The target was a nuclear transport factor 2 family protein from Roseobacteraceae, possibly one domain of a longer chain, and this was its sequence: MTATLKDVIAEKSRQFEADFAAGDVAALVEGYYTADPVVIGQGIGTFTGPDGASAYFLGAVQDMKTAQLSTTSVQHEGSSAIETGRVVLTPRAGGAGDIHLAYVVVWQNGEDGWKVHMDYFMPAAA
The binder was a minibinder of 64 residues, and this was the design we started from: MESRENRKDIYRKAFRILLELNRQVLAEARDAAAGGEASPEDLERMLRQMEETMDEFYRVFFPD

Predicted complex (target, then binder):
Amino acid sequence: MTATLKDVIAEKSRQFEADFAAGDVAALVEGYYTADPVVIGQGIGTFTGPDGASAYFLGAVQDMKTAQLSTTSVQHEGSSAIETGRVVLTPRAGGAGDIHLAYVVVWQNGEDGWKVHMDYFMPAAA
Amino acid sequence: MESRENRKDIYRKAFRILLELNRQVLAEARDAAAGGEASPEDLERMLRQMEETMDEFYRVFFPD
Repeated sequence: MTATLKDVIAEKSRQFEADFAAGDVAALVEGYYTADPVVIGQGIGTFTGPDGASAYFLGAVQDMKTAQLSTTSVQHEGSSAIETGRVVLTPRAGGAGDIHLAYVVVWQNGEDGWKVHMDYFMPAAA
Repeated sequence: MESRENRKDIYRKAFRILLELNRQVLAEARDAAAGGEASPEDLERMLRQMEETMDEFYRVFFPD
């Protein structure tokens, strides 16, 4: 039985959320991203490769308690896909409200299954 | 080769989608500013950050 791409993405998103909440950056990066990812945070920076992605997420999990991902759309293109969606980040520090992001990610289906090669996220309104 | 060009095609589509999403985010920010919730300086910073980051995306995925 073959899961749909939307089902695969949903499962990957739930695993990302669990790894993020656990602060397990190594598992997060290995499980979610390809071997040579590009993570682009609008207004933050560009983080390339597994070391770059790890550097970004090490900081993120120190400041944020949880991340919640919601898929808006998926465009399947052969062995690639473009997903758009939203992220709600809950800060560890009290008093600040949740942070809302929009994202566009490019998924690639390789030897290790579907993983994200490009991740571009930006601020968004609640 | 076709493989390299196909890779660029997916990133061209991603870039177009990013432009549309950025337009939506800007529209929401302008509406908030019209209600007095955001300063002109905040909007200008957002625009500058959007432009700089989209330029970076282009440099990474369409070098030359």

The site was a patch of the target's strands with loop residues at its edges. Its middle was largely greasy: Val38, Ile40, Ile82, Val104, Val106, Met118, Tyr120 and Met122. Polar and charged groups sat among and around them, notably Gln42, Thr46, Glu77, Arg86 and His117. The binder laid two helices across this surface. Helix 1 ran over Glu77, Ile82, Val104 and Val106 towards Met122, while helix 2 covered Val38, Ile40, Gln42, Thr46 and Tyr120. Everything that follows, structures and binding outcomes alike, came out of a prediction model and not from a laboratory measurement. Each candidate was compared with the current lead, meaning the best design up to that moment.

The first candidate carried one edit, M50Q, on helix 2. The binder's Met50 had rested against the target's Gln42, a polar loop residue. Model output for M50Q was improved binding to the target, so it became the current lead. The new Gln50 still lay against Gln42. The likely reason is polarity: an amide side chain is better company for another amide, and for nearby water, than a greasy methionine is.

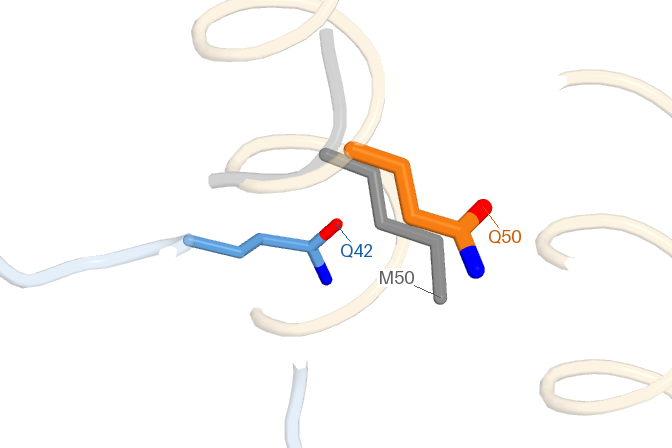
M50Q on the binder, with the old side chain in gray, the new one in orange and the target's Gln42 in blue. Here and below, any dashes link polar atoms that lie close in one sampled model; the text counts only contacts that most of the models share.

The next candidate paired two edits, E2K/V60I. Glu2, near the start of helix 1, had hydrogen-bonded to the target's Ser79. Val60, on helix 2, had packed against the target's Val38. Binding after E2K/V60I was predicted to be stronger, and both edits were carried forward. Lys2 made no lasting contact, so the bond to Ser79 was gone, while Ile60 stayed on Val38. A slightly larger greasy side chain against a valine may have helped, but the edits came together and the gain can't be assigned to either.

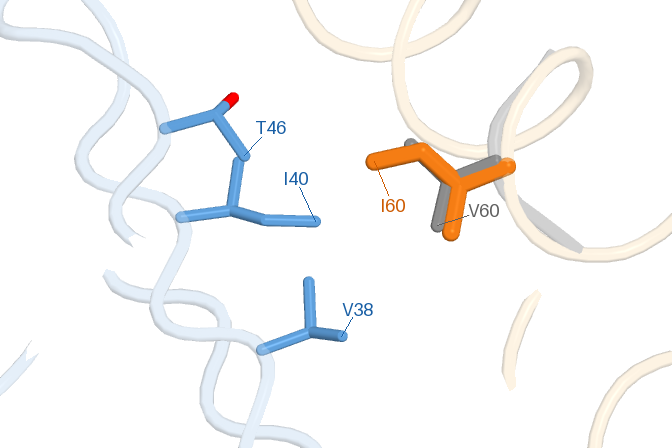
V60I on the binder, shown with the target's Val38, Ile40 and Thr46.

Then came R7I on helix 1. Arg7 had only grazed the target's Gln108, at the margin of the site. It would seem that R7I left predicted affinity for the target about where it was, and the current lead stood. Ile7 grazed Gln108 in the same slight way. A side chain with so little contact probably had little to lose, even when a positive charge was traded for a greasy group.

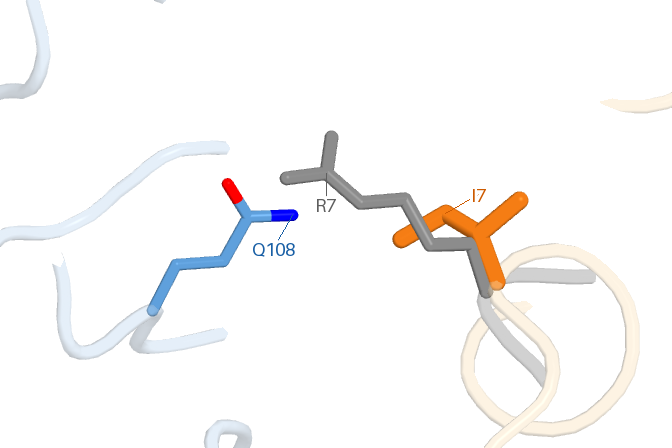
R7I on the binder, beside the target's Gln108.

The next candidate was Q50H/F61W, both on helix 2. Gln50, from the first edit, had lightly touched Gln42 and Tyr120 of the target. Phe61 had packed on Val38 and Met118. Model output for Q50H/F61W was badly impaired binding to the target, and the current lead stayed. Oddly, the contacts looked no poorer: His50 touched the same two residues, Trp61 kept both of its partners and added His117, and the binder's Val25 picked up Ala124. Tryptophan's extra bulk may have been too much for the space, but that is a guess, and the pair doesn't show which edit did the harm.

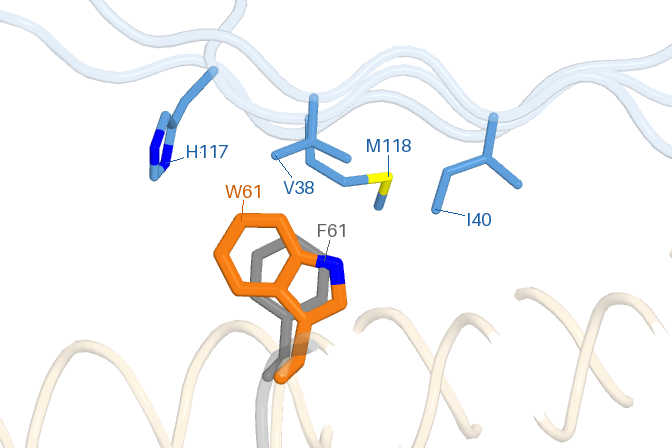
F61W on the binder, with the target's Val38, Ile40, His117 and Met118.

E28I/T53V came next, one edit on each helix. Glu28 had brushed the target's Ala125, near the chain's end. Thr53 had packed on Gln42 and Tyr120. Binding after E28I/T53V was predicted to be far weaker, so neither edit was kept. Ile28 had no steady partner. Val53 held its two contacts and added Ile40, and Lys13 gained Ile82, while Leu21 let go of Ala102. Those modest shifts don't explain so large a drop. Both edits replaced a polar side chain with a greasy one, which may matter, but the two weren't separated.

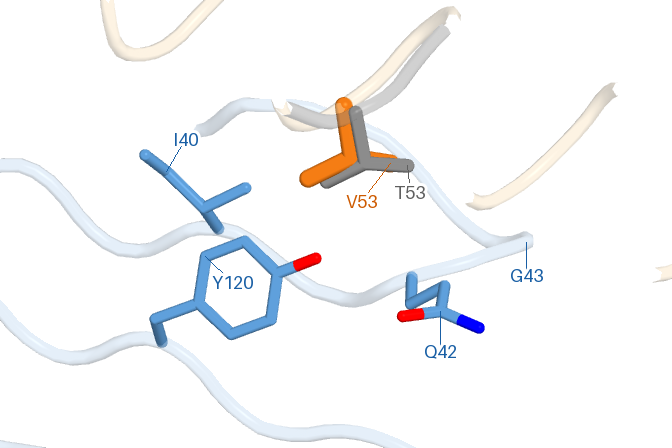
T53V on the binder, with the target's Ile40, Gln42, Gly43 and Tyr120.

The following candidate was a single, small edit, I17V, in the middle of helix 1. Ile17 had packed on the target's Ile82 and Val104. It would seem that I17V left predicted affinity for the target higher, and it became the current lead. Val17 kept both contacts. Around it, Leu21 gained Tyr103, Val25 gained Ala124 and Gln49 gained Gln42. Valine is one carbon smaller than isoleucine, so the edit may have eased some crowding and let its neighbours settle more closely.

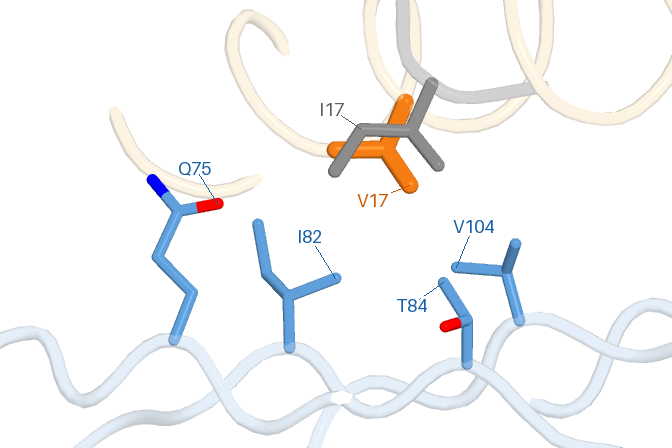
I17V on the binder, with the target's Gln75, Ile82, Thr84 and Val104.

Next was I10L, a turn or two earlier on helix 1. Ile10 had packed on Glu77, Ser80 and Ile82 of the target. Model output for I10L was essentially unaltered binding to the target, so the current lead stood. Leu10 held all three contacts and added Val106. The two side chains have the same size and the same greasy character, which probably explains why the exchange cost nothing and gained nothing.

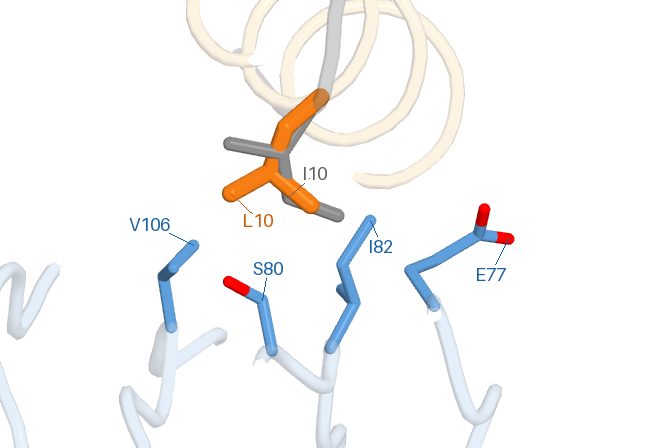
I10L on the binder, with the target's Glu77, Ser80, Ile82 and Val106.

The next candidate was A14I, also on helix 1. Ala14 had been a light presence, just reaching Ile82 and Val106 of the target. Binding after A14I was predicted to be weaker, and the edit was dropped. Ile14 actually made more contact, packing on Ile82, Val106 and Met118. More contact was not better here. Alanine is small, and the likeliest reading is that this spot, where helix 1 ran close to the target, had little room for a larger side chain.

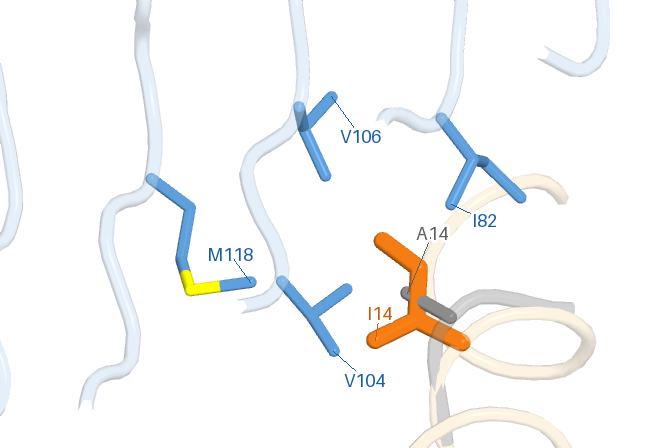
A14I on the binder, with the target's Ile82, Val104, Val106 and Met118.

Then L21R, further along helix 1. Leu21 had packed on Ala102, Tyr103, Val104 and Met122 of the target. It would seem that L21R left predicted affinity for the target lower, and the current lead stayed. Arg21 kept Val104 and Met122 and hydrogen-bonded to the backbone of the target's Gly85, but it also sat near Arg86. Val25 lost Ala124, Gln49 lost Gln42, and the hydrogen bond from Met54's backbone to Tyr120 disappeared, though Gln50 gained Gln42. Putting a positive charge on a greasy surface, close to another positive charge, is a plausible cause.

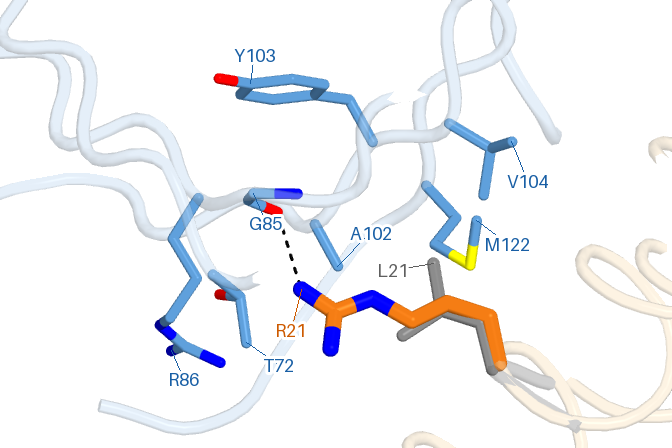
L21R on the binder, with the target's Thr72, Gly85, Arg86, Ala102, Tyr103, Val104 and Met122.

Q49E followed, at the start of the contact stretch of helix 2. Gln49 had rested on the target's Gln42 and Gly43. Model output for Q49E was about unaltered binding to the target, so the current lead did not change. Glu49 lay on the same two residues. The side chains are nearly the same size, and no charged target residue was among the contacts, so the added negative charge probably had little to work with or against.

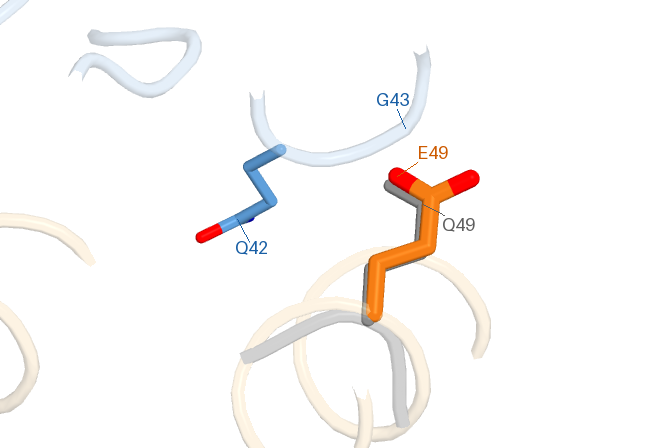
Q49E on the binder, with the target's Gln42 and Gly43.

The next candidate returned to position 14 and added a second edit: A14I/A29Y. Ala14 had only brushed Ile82 and Val106, and Ala29, near the end of helix 1, had no steady contact. Binding after A14I/A29Y was predicted to be far weaker, and the current lead held. Ile14 packed on Ile82 and Val106, and Tyr29 reached Ala124. Met46 gained Pro123, while Val25 lost Ala124. Crowding at position 14 fits again, since A14I alone had already lowered the prediction, but what Tyr29 contributed was still open.

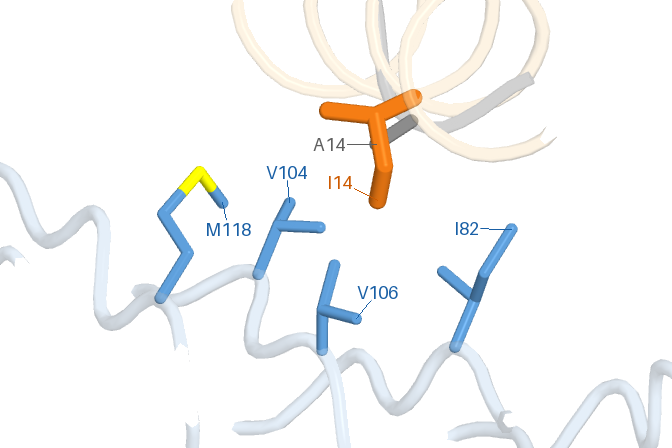
A14I, from the paired candidate, with the target's Ile82, Val104, Val106 and Met118.

I10S/L18Y put two edits on helix 1. Ile10 had packed on Glu77, Ser80 and Ile82, and Leu18 on Val104 and Tyr120. It would seem that I10S/L18Y left predicted affinity for the target much lower, and the current lead stayed. Ser10 could only graze Ser80 and Ile82. Tyr18 hydrogen-bonded to Tyr120 and packed on it and on Met122, but lost Val104. Elsewhere, Tyr11 lost Met118, and Met54 lost both its packing and its backbone hydrogen bond to Tyr120. Serine is small and polar where a greasy side chain had been, so a loss there is easy to believe, yet the share due to each edit is unknown.

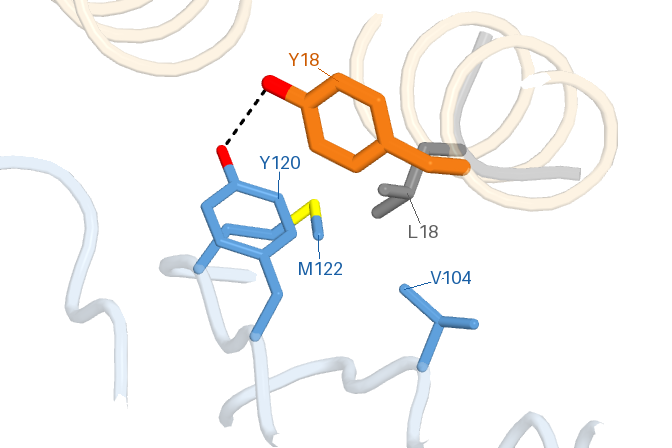
L18Y on the binder, with the target's Val104, Tyr120 and Met122.

Next came E56S on helix 2. Glu56 had packed on the target's Thr46 and hydrogen-bonded to it. Model output for E56S was impaired binding to the target, so the edit was not kept. Ser56 hardly reached Thr46, and the hydrogen bond was gone. Gln50 gained Gln42, and Met54's backbone lost its bond to Tyr120. Serine is much shorter than glutamate, and the simplest inference is that it could no longer span the distance to Thr46.

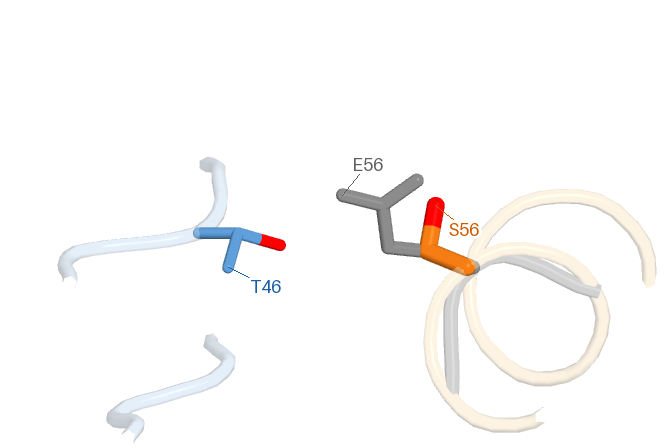
E56S on the binder, with the target's Thr46.

Then E5A/Q49E. Glu5, on helix 1, had no steady contact with the target, and Gln49 had lain on Gln42 and Gly43. Binding after E5A/Q49E was predicted to be about the same, and the current lead stood. Ala5 still touched nothing, and Glu49 rested where Gln49 had. This agreed with Q49E on its own, and suggests that a side chain pointing away from the target, like Glu5, can be trimmed without much effect.

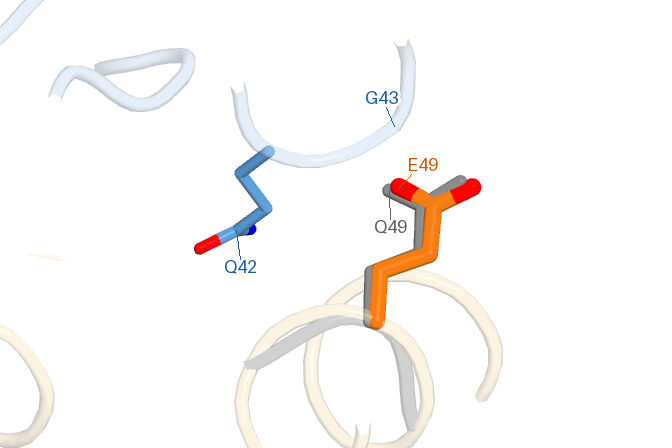
Q49E, from the paired candidate, with the target's Gln42 and Gly43.

L18M/A29Y was next. Leu18 had packed on Val104 and Tyr120, and Ala29 had touched nothing steadily. It would seem that L18M/A29Y left predicted affinity for the target lower, and the current lead stayed. Met18 kept both of Leu18's contacts, and Tyr29 packed on Ala124 and Ala125. Asn22 and Thr53 each gained a hydrogen bond to Tyr120, and Thr53 also gained Ile40. Against that, Val25 lost Ala124, Met54's backbone lost its bond to Tyr120, and Glu56 lost its bond to Thr46. Those losses may outweigh the gains, but the contacts alone don't settle it.

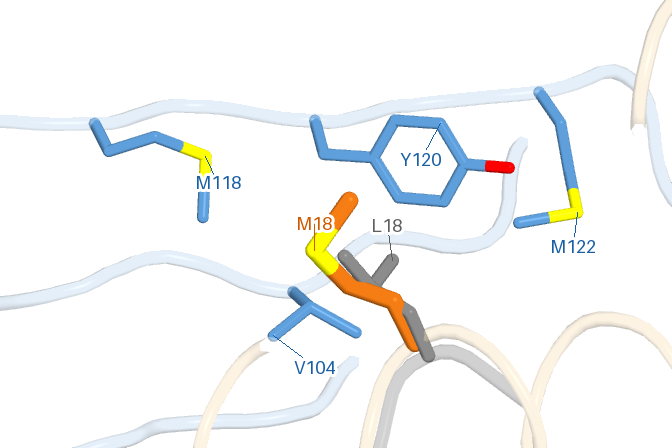
L18M on the binder, with the target's Val104, Met118, Tyr120 and Met122.

The next candidate had A29Y by itself, again starting from an alanine with no steady partner. Model output for A29Y was much the same binding to the target, so the current lead was unchanged. Tyr29 packed on Ala124 and Ala125, and Met46 gained Pro123, but Val25 lost Ala124. One contact seems to have been swapped for another at the edge of the site. This also helped with the earlier pairs: since A29Y alone was about neutral, their losses more likely came from A14I and L18M, or from the combinations.

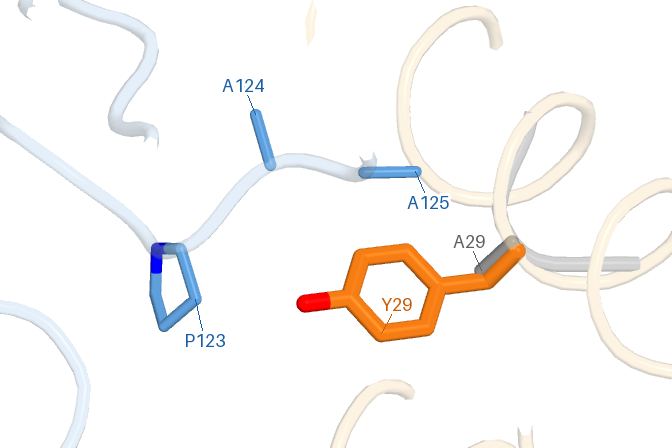
A29Y on the binder, with the target's Pro123, Ala124 and Ala125.

K13R/F61V followed, one edit on each helix. Lys13 had packed on the target's Glu77 and formed a salt bridge with it. Phe61 had packed on Val38 and Met118. Binding after K13R/F61V was predicted to be far weaker, and neither edit was kept. Arg13 preserved the salt bridge and added Ile82, whereas Val61 only skimmed Met118 and lost Val38. Ala14 gained Ile82 and Gln50 gained Gln42, but Tyr11 lost His117 and Met54's backbone lost Tyr120. The shrinking of Phe61 looks the likelier culprit, because arginine kept the charge pairing, though the pair doesn't prove it.

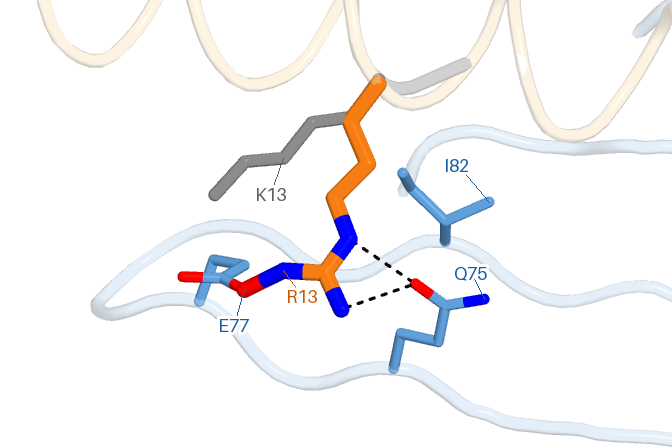
K13R on the binder, with the target's Gln75, Glu77 and Ile82.

I60Q went back to the position on helix 2 where isoleucine had replaced valine. Ile60 had packed on the target's Val38. It would seem that I60Q left predicted affinity for the target lower, and the current lead stood. Gln60 still lay on Val38, and Val25 lost Ala124 some way off. The likely reason is polarity: an amide gains little from pressing on a valine, where a greasy side chain is at home.

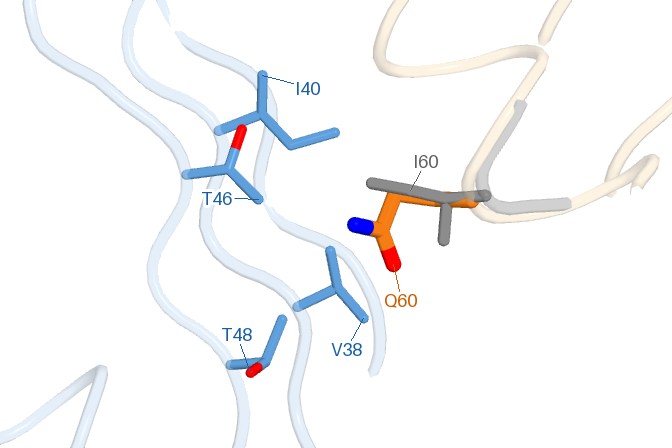
I60Q on the binder, with the target's Val38, Ile40, Thr46 and Thr48.

The next candidate was L18F, this time with no partner edit. Leu18 had packed on Val104 and Tyr120. Model output for L18F was badly impaired binding to the target, and the current lead stayed. Phe18 kept Tyr120 but lost Val104. Ala14 gained Ile82, and Asn22 gained Met122 and a hydrogen bond to Tyr120. Met54 lost its packing and its backbone bond to Tyr120, and Phe57 lost Ile40. The larger, rigid ring probably didn't fit the space leucine had filled, and helix 2 seems to have paid for it.

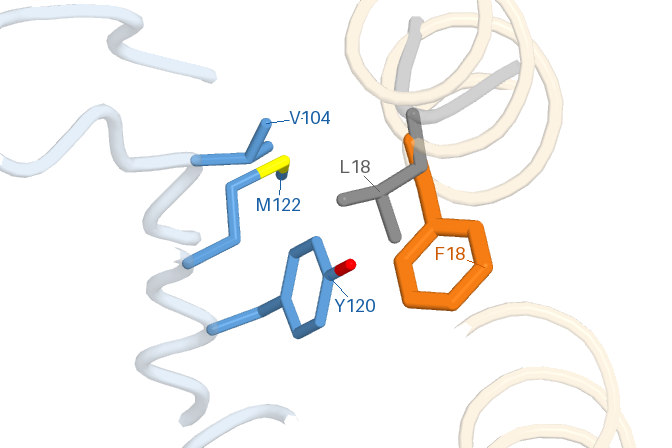
L18F on the binder, with the target's Val104, Tyr120 and Met122.

That closed the series. The best design was the lead set by I17V, which also carried M50Q, E2K and V60I, and it was predicted to bind far better than the starting design: MKSRENRKDIYRKAFRVLLELNRQVLAEARDAAAGGEASPEDLERMLRQQEETMDEFYRIFFPD

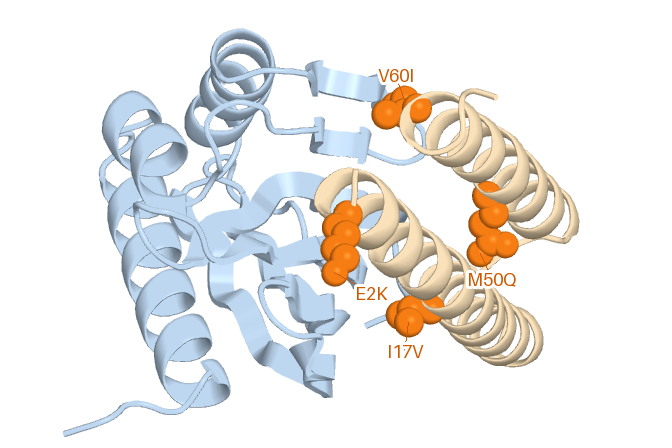
The whole final complex, with the target in pale blue, the binder in pale orange and the side chains that differ from the start as orange spheres.

So what did this target want from a binder? On helix 1, the predictions favored a greasy stripe. Position 10 took isoleucine or leucine equally well, and position 17 did best with valine against Ile82 and Val104. Position 18 favored leucine: phenylalanine alone was much worse, and tyrosine and methionine also fell short, though each came with another edit. Position 21 favored leucine over arginine, which sat close to the target's Arg86. Position 14 favored a small alanine.

On helix 2, position 60 favored a greasy side chain on Val38. Glutamine was worse there, while the gain seen with isoleucine had come alongside E2K. Phe61, on Val38 and Met118, is probably best left alone, since both candidates that changed it did far worse, but each had a second edit. Glu56 was worth keeping for its reach to Thr46. Near Gln42, a polar side chain suited position 50, and position 49 accepted glutamine or glutamate.

Some contacts in the final model were never tested alone. Lys13 paired with Glu77, Glu28 with Arg86, and Tyr11 hydrogen-bonded to His117. Their charges and polarity make sense, so keeping them is the cautious choice. At the margins, positions 7 and 29 tolerated change with little effect.

What the predictions advised against was bulk where the helices ran close to the target, charge or polarity on the greasy strands, and shortening a side chain that reached a polar partner. They also gave a broader warning: several candidates gained contacts and still scored worse, so a longer list of contacts was not, by itself, a sign of a better binder.